# Sequence determinants of a nanobody interface on ribosomal protein L22

The surface covered by the binder is largely helical and mostly apolar. Leucine, alanine, isoleucine and valine side chains form a greasy face, broken by a few charged residues, of which one arginine is the most heavily engaged. The target is the 50S ribosomal protein L22 from a Thermodesulfobacteriota bacterium, a component of the large ribosomal subunit. The binder is a nanobody, a single antibody domain that reaches its target mainly through three loops, CDR1 to CDR3. All structures here are computed models, and each reported effect rests on how a structure prediction model scored the interface, not on a measurement.

Target, L22: MAKKNDKPYLLMKAVGALEKHRNLNEKEAFRIATVALQAVGLLRPRTQKLTRWGKILQRRMKISRAKRKRK

Starting nanobody: QVQLAETGGGLVQPGGARTLSCAASESIFGFYAMGWYRQAPGKPRELVAEIYLEDYIKYGDSLKGRFTISRDNAANTVNLQMNNLAPEDTALYYCNAEAFRDDGFKSYWGQGTQVTVSS

Folding the sequences together gives this model.
């Protein structure tokens, strides 16, 4: 899975959660997470690229993570 | 808040059939996964069936070929068709749905519907 570093943080969080909560291998988790995020408008159709909404949400998630670490 | 409502439980004779339905307070296509779990007294909750977006389906190992999960778009439900029921299928059946939300994944559970198989 040499391509993990090219994926948005938002997508990688979704993939990790699917692997943890469902009996899915990594390939299945990537497929399903991609479709799920596309369906809710966070990834562009037929790609793994963030929409405007996806970029906004990802930025908010990273800011919250950084604040938690400093505490 | 997402709400899931199970219907279709009750008393069934051995060899009988029953359909469980799970209605959601939002479109079922807003969930990347929906499915059914069951729990008999004194036993851990176990997977019965789950359906993912683009109709990828997984079944629990002990249920081979007797149960079928599907979506009903018109009713906005996910249904579990159960055939050839046996006393071992007696359990509380829970609907589960998962979606991605602002702060990560959210898992939602219904209250459960009892299926009792006895002669």
């Amino acid at each position: 899975m040499a391509k993990k570093n090219d994926k948005p943080y938002l997508l990688m969080k979704a993939v990790g959660a699917l692997e943890k909560h469902r009996n899915l291998n990594e390939k299945e988790a990537f497929r399903i997470a991609t479709v799920a995020l596309q369906a809710v408008g966070l990834l562009r159709p037929r790609t793994q690229k963030l929409t405007r909404w996806g970029k906004i949400l990802q930025r908010r998630m990273k800011i919250s993570r950084a604040k938690r670490k400093r505490k | 808040q997402v709400q899931l409502a199970e219907t279709g439980g009750g008393l069934v004779q051995p060899g009988g059939a029953r359909t469980l339905s799970c209605a959601a307070s939002e479109s079922i296509f807003g969930f990347y996964a929906m499915g059914w779990y069951r729990q008999a007294p004194g036993k851990p909750r176990e997977l019965v069936a789950e359906i993912y977006l683009e109709d990828y389906i997984k079944y629990g190992d002990s249920l081979k070929g007797r149960f079928t999960i599907s979506r009903d778009n018109a009713a906005n439900t996910v249904n579990l068709q159960m055939n050839n029921l046996a006393p071992e299928d007696t359990a509380l059946y829970y609907c589960n749905a998962e979606a991605f939300r602002d702060d990560g994944f959210k898992s939602y559970w219904g209250q459960g519907t009892q299926v009792t198989v006895s002669s």

Residues are numbered sequentially along each chain, not by an antibody scheme. In the starting model, the binder's Y32 (CDR1) packed on the target's L18 and A36. From CDR2, E50 formed a salt bridge with the target's R22, Y52 packed on R22, L24 and I32, and Y56 hydrogen-bonded to E28 and packed on I32. From CDR3, E98 formed a second salt bridge with R22, F100 sat against A14, L37 and L42, and F105 covered K13, A14 and A17. Each mutant below was built on the current lead, which at the outset was this starting design.

## 1. Y52R and E98K

The first mutant carried Y52R in CDR2 and E98K in CDR3. It underperformed the current lead in silico, and the starting design was retained. Y52 had packed on the target's R22, L24 and I32, while E98 had paired with R22 through a salt bridge. Neither new side chain could be placed reliably in the model. Both mutations brought positive charge towards an arginine, so repulsion is a likely reason, though the two effects cannot be separated.

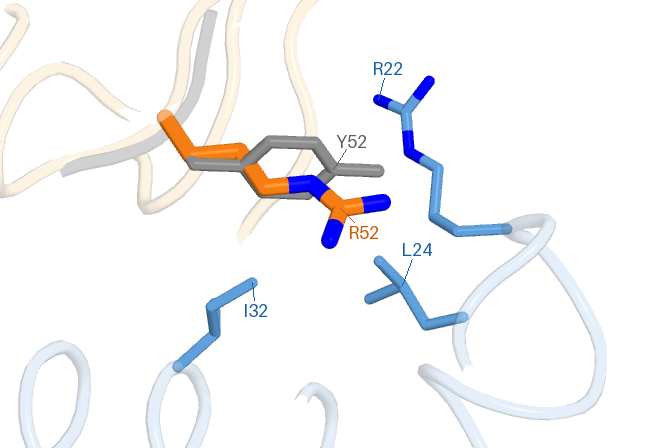
Close-up of Y52R laid onto the earlier design's pose, with the old side chain in gray, the new one in orange and target residues R22, L24 and I32 in blue. The close-ups each come from a single predicted structure, whose polar contacts are dashed; some don't hold up in repeat predictions, and the text doesn't count them.

## 2. D102G

This mutant removed a side chain from CDR3 through the single mutation D102G. Its predicted affinity was essentially unchanged, and the lead stayed as it was. D102 had only grazed the target's L57 and M61; G102 kept a marginal contact with L57. An acidic group beside two apolar residues probably contributed little, which would explain why its removal cost so little.

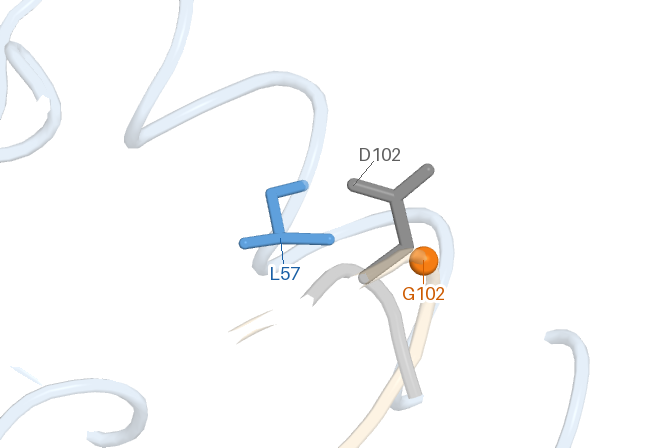
Close-up of D102G beside target residue L57.

## 3. A99L and F100Y

Two neighbouring CDR3 residues were changed together, A99L and F100Y. The mutant performed on a par with the current lead in silico and was not carried forward. Position 99 had no steady contact with the target before or after. At position 100, tyrosine kept the packing on the target's L37 and L42 but lost that on A14. Elsewhere, the binder's D103 came to rest on M61, while K58 no longer packed on L24. The similar size of the two aromatic rings may account for the small net effect.

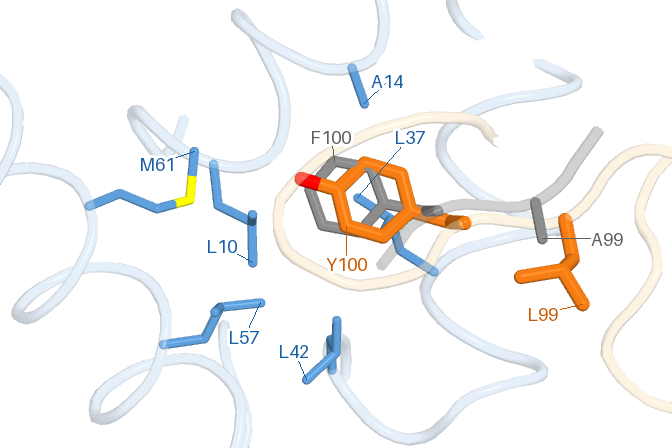
Close-up of F100Y and A99L with target residues L10, A14, L37, L42, L57 and M61.

## 4. Y52T, L53G and Y56R

Three CDR2 residues were replaced at once: Y52T, L53G and Y56R. Predicted affinity fell, and the lead was kept. Before the change, Y52 had packed on the target's R22, L24 and I32, L53 on A36, and Y56 on I32 with a hydrogen bond to E28. None of the three replacements had a dependable position in the model. The loss of apolar and aromatic surface over a greasy patch is a plausible cause, but the mutant does not show which mutation mattered most.

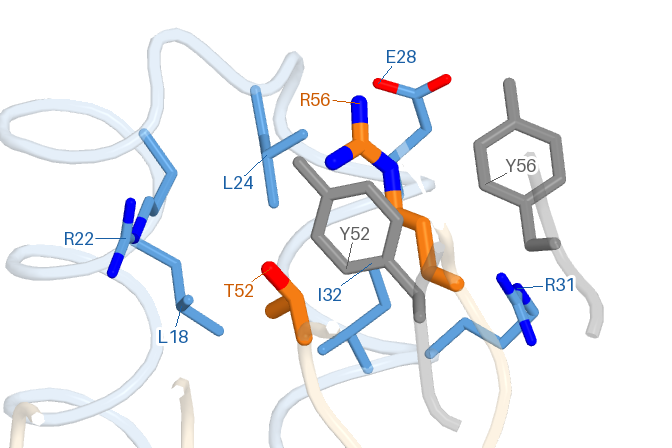
Close-up of Y56R and Y52T with target residues L18, R22, L24, E28, R31 and I32.

## 5. E50L, Y52H and F100Y

This mutant combined E50L and Y52H in CDR2 with F100Y in CDR3. It underperformed in silico, leaving the starting design in place. E50 had formed a salt bridge with the target's R22, on which Y52 also packed, and F100 had sat against A14, L37 and L42. The new contacts were not resolved with any certainty. Leucine cannot pair with an arginine's charge, so the lost salt bridge probably contributed; the shares of the three mutations remain unknown.

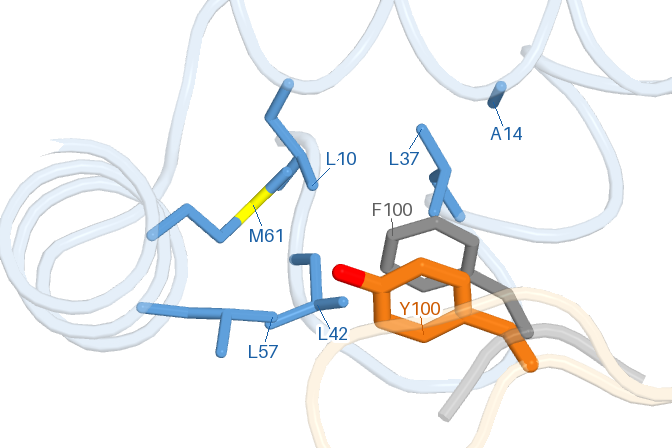
Close-up of F100Y with target residues L10, A14, L37, L42, L57 and M61.

## 6. F105M

Here a single CDR3 aromatic was exchanged for a flexible apolar side chain, F105M. Predicted affinity held level, and the lead did not change. F105 had packed on the target's K13, A14 and A17, whereas M105 packed on A17 alone. Methionine is still apolar, which may be enough among these alanines even with fewer contacts.

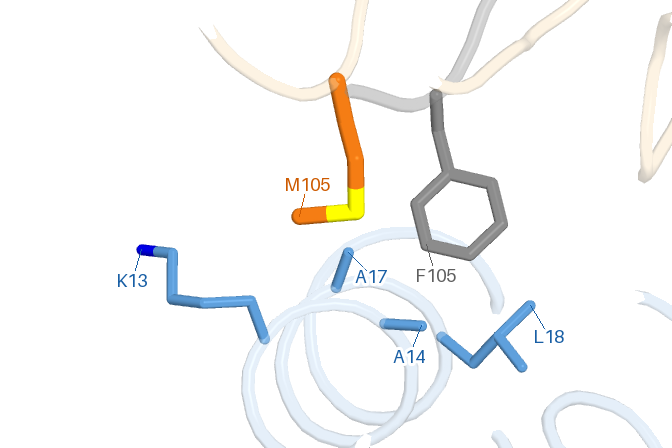
Close-up of F105M with target residues K13, A14, A17 and L18.

## 7. L53V and F105W

The next mutant paired L53V in CDR2 with F105W in CDR3. It neither outperformed nor underperformed the current lead in silico, and was set aside. L53 had packed on the target's A36, and F105 on K13, A14 and A17. Neither replacement was placed with certainty, so the contacts do not explain why the prediction held up. Both mutations did preserve apolar character.

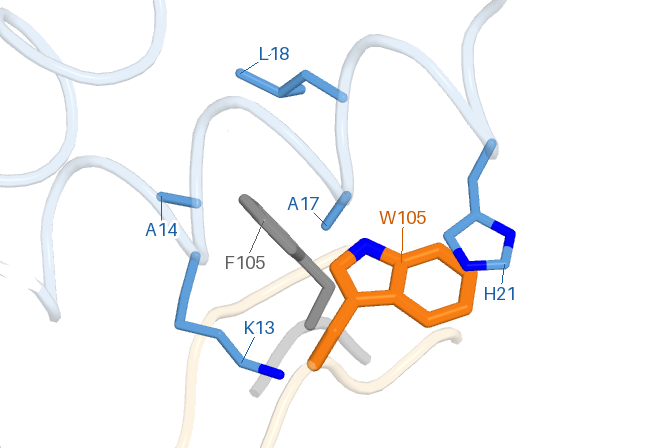
Close-up of F105W with target residues K13, A14, A17, L18 and H21.

## 8. G30R, A99L and D102G

This mutant joined G30R in CDR1 to A99L and D102G in CDR3. It outperformed the starting design in silico and became the current lead. R30 made only marginal contact with the target's V40, where G30 had made none. L99 still lacked a steady contact, and G102 had none left. The larger changes lay elsewhere: the binder's Y32 gained a hydrogen bond to R22 and packed on it, giving up A36, and E98 gained a hydrogen bond to H21. Y37 lost its hydrogen bond to R22, and K58 its packing on L24. A longer residue at position 30 may have helped CDR1 settle, but the gain belongs to the three mutations together.

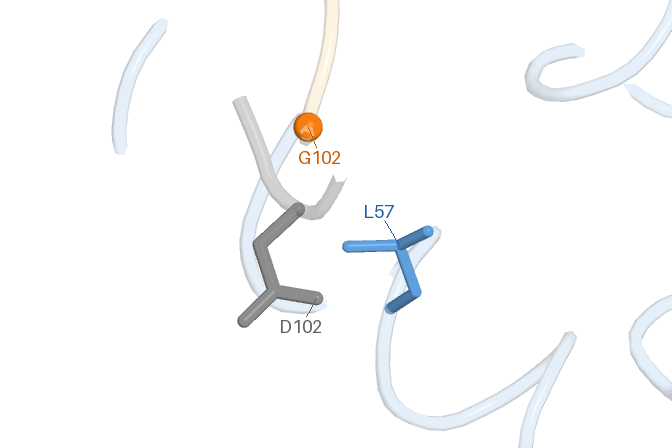
Close-up of D102G with target residue L57.

## 9. Y32W

In CDR1, one aromatic replaced another: Y32W. Predicted affinity fell, so the lead from the previous section stood. Y32 had packed on the target's L18, R22 and I32 and hydrogen-bonded to R22; W32 retained only L18. The binder's N96 picked up a hydrogen bond to R22, but F100 lost its packing on L18 and A36. Tryptophan's greater bulk probably prevented it from taking over tyrosine's combined polar and apolar role.

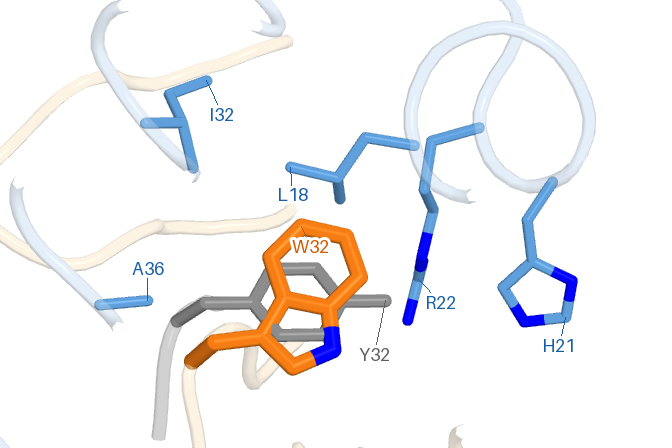
Close-up of Y32W with target residues L18, H21, R22, I32 and A36.

## 10. R30S

The CDR1 arginine was shortened in the single mutation R30S. The mutant underperformed the current lead in silico and was not adopted. R30 had made slight contact with the target's V40, and S30 made no steady contact at all. The binder's Y32 also lost its packing on I32, and F100 its packing on A36. Serine is probably too short to reach V40, although so faint a contact seems an incomplete explanation.

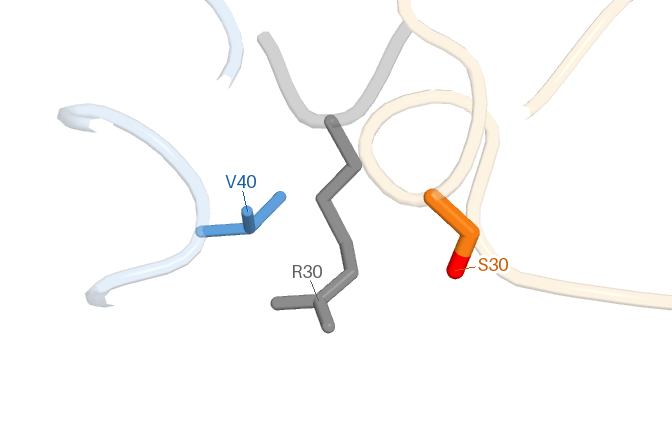
Close-up of R30S with target residue V40.

## 11. Y56W, E98S and D103I

Y56W in CDR2 was tested together with E98S and D103I in CDR3. Predicted affinity fell, and the lead was unchanged. W56 packed on the target's L24, E28 and I32, but lacked Y56's hydrogen bond to E28 and its packing on R31. S98 hydrogen-bonded to R22, replacing E98's salt bridge with R22 and its contacts with H21. I103 gained packing on L57, while the binder's Y52 lost R22. The missing negative charge opposite R22 is a reasonable suspect, but the mutations were not tested apart.

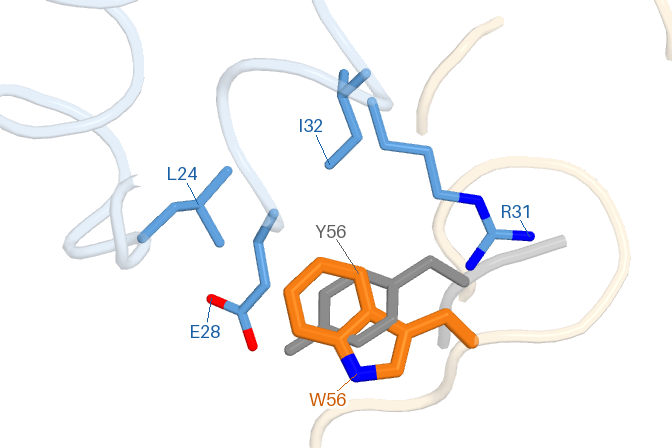
Close-up of Y56W with target residues L24, E28, R31 and I32.

## 12. Y56N

Position 56 was then changed alone, from an aromatic to a small polar residue, Y56N. The mutant outperformed its parent in silico and became the current lead. N56 kept the hydrogen bond to the target's E28 but gave up Y56's packing on E28, R31 and I32. The binder's Y32 regained packing on A36 and D103 gained L57, while L53 lost A36. Asparagine apparently meets the polar need at E28 without the bulk of a ring.

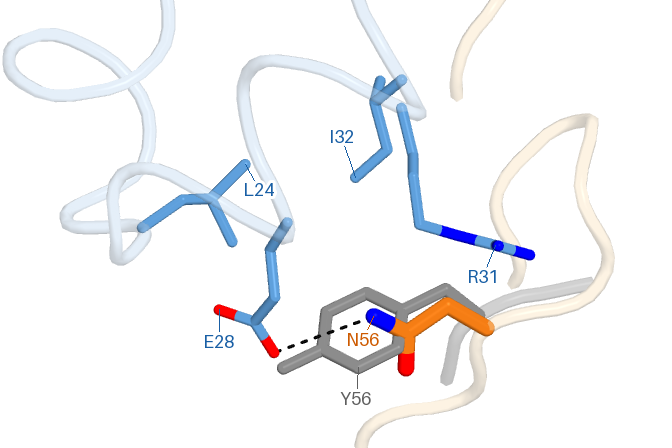
Close-up of Y56N with target residues L24, E28, R31 and I32.

## 13. F100Y

F100Y returned, this time as a single mutation on a lead that already carried L99. Predicted affinity rose, and the mutant became the current lead. F100 had packed on the target's A14 and L18; Y100 packed on A14, A17 and L37. No hydrogen bond from Y100 appeared in the model, so the gain seems to follow from the shifted packing. The same substitution, made together with A99L in the starting design, had been neutral, which suggests that its value depends on the surrounding sequence.

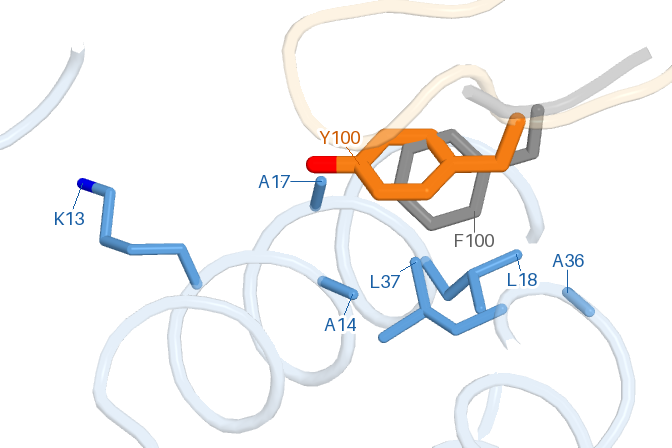
Close-up of F100Y with target residues K13, A14, A17, L18, A36 and L37.

## 14. R30G and Y100F

This mutant restored the starting residues at two positions, with R30G in CDR1 and Y100F in CDR3. It underperformed the current lead in silico by a wide margin and was rejected. R30 had lightly touched the target's A39 and V40, and Y100 had packed on A14, A17 and L37. Neither restored residue was positioned reliably. Glycine has no side chain with which to reach A39 or V40, a probable part of the loss, but the shares of the two mutations cannot be assigned.

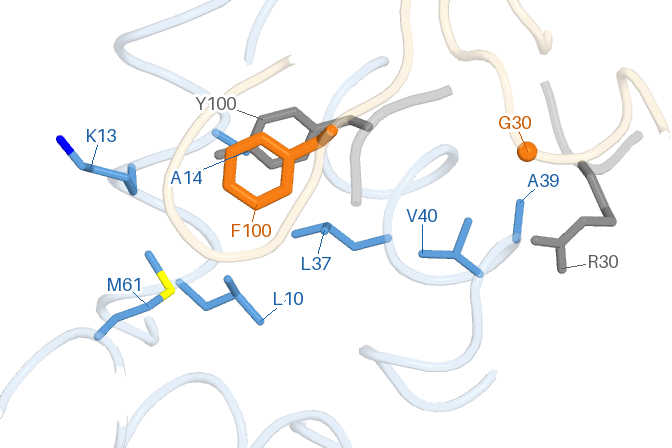
Close-up of Y100F and R30G with target residues L10, K13, A14, L37, A39, V40 and M61.

## 15. R30V, A33W and N96W

R30V and A33W in CDR1 were combined with N96W in CDR3. Predicted affinity fell sharply, and the lead remained. R30 had lightly touched the target's A39 and V40, while A33 and N96 had each made marginal contact with R22. The model gave no trustworthy placement for the new side chains. Two bulky tryptophans introduced near R22 probably crowded the interface, though R30V may also have contributed.

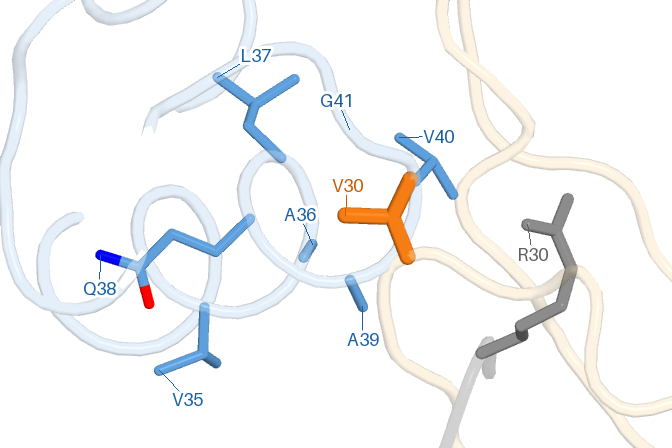
Close-up of R30V laid onto the earlier design's pose, with target residues V35, A36, L37, Q38, A39, V40 and G41.

## 16. Y52T

The single mutation Y52T removed an aromatic ring from CDR2. The mutant fell far short of the current lead in silico and was discarded. Y52 had packed on the target's I32, and T52 made no steady contact. The binder's Y32 also lost its hydrogen bond to R22, while D103 gained packing on M61. Threonine is probably too small to cover I32 as the tyrosine ring did.

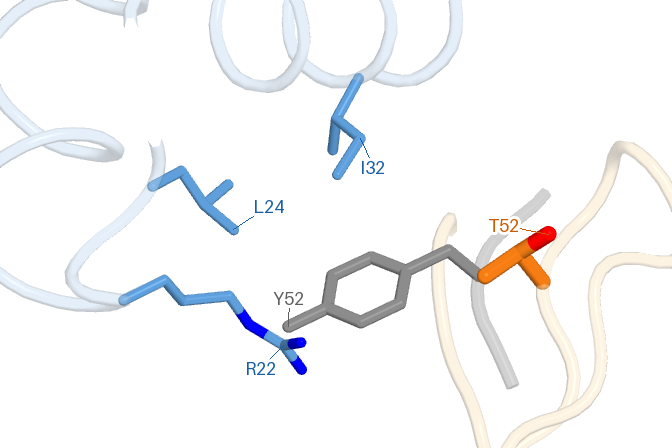
Close-up of Y52T with target residues R22, L24 and I32.

## 17. F29S and R30Q

Two adjacent CDR1 residues were changed together, F29S and R30Q. The mutant outperformed its parent in silico and became the current lead. Direct contacts barely moved: S29 still brushed the target's A39, and Q30 still brushed A39 and V40. Elsewhere, the binder's Y52 gained a hydrogen bond to R22, and Y100 gained packing on L10 and L42 while losing A17. D103 gave up L57, and F105 gave up H21. Glutamine keeps much of arginine's reach without its charge, which may suit this site, but the share due to F29S is unknown.

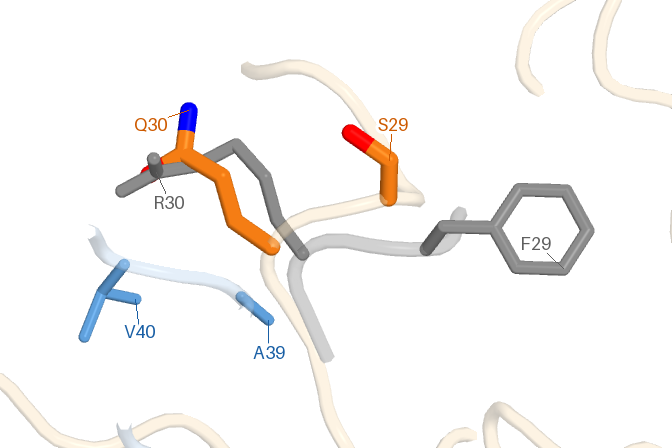
Close-up of R30Q and F29S with target residues A39 and V40.

## The best design and what the target favors

The mutant carrying F29S and R30Q was the best design overall, with a predicted affinity far above that of the starting nanobody. It differs from the start by F29S, G30Q, Y56N, A99L, F100Y and D102G.

Final nanobody: QVQLAETGGGLVQPGGARTLSCAASESISQFYAMGWYRQAPGKPRELVAEIYLEDNIKYGDSLKGRFTISRDNAANTVNLQMNNLAPEDTALYYCNAELYRGDGFKSYWGQGTQVTVSS

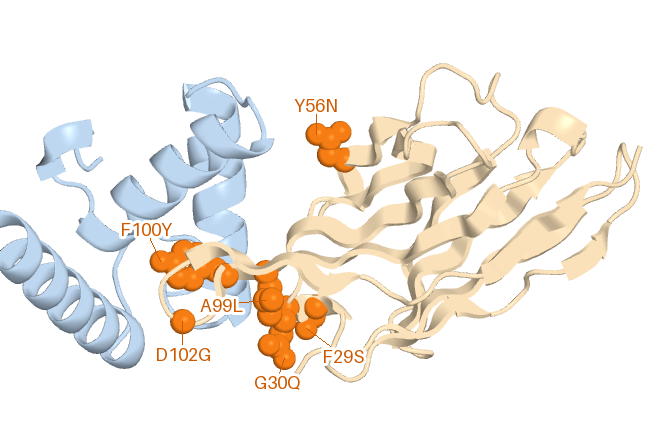
The whole final complex, with the target in pale blue, the binder in pale orange and the side chains that differ from the start as orange spheres.

The predictions favor a binder that surrounds R22 with acidic and aromatic residues and covers the neighbouring greasy helices. In the final model, E50 and E98 both form salt bridges with R22. Replacing either was unfavorable, but only in combinations, so keeping both acids is a cautious recommendation. Y32 and Y52 hydrogen-bond to the same arginine and pack on I32. Tyrosine is the clear preference at both: Y32W and Y52T each lowered the prediction alone, and arginine or histidine at 52 appeared only in weaker mutants.

Position 100 favors an aromatic residue against L10, A14, L37 and L42, with tyrosine preferred over phenylalanine in the later background. Position 105 needs apolar bulk and is more forgiving: methionine was tolerated alone, and tryptophan alongside L53V. Position 56 favors a small polar residue near E28. Position 30 favors a long polar side chain; serine was worse alone, and glycine and valine accompanied large losses.

The predictions advise against adding positive charge near R22, trimming the aromatic residue at 52, or crowding positions 33 and 96 with tryptophan, although the first and last of these cautions rest on combined mutations.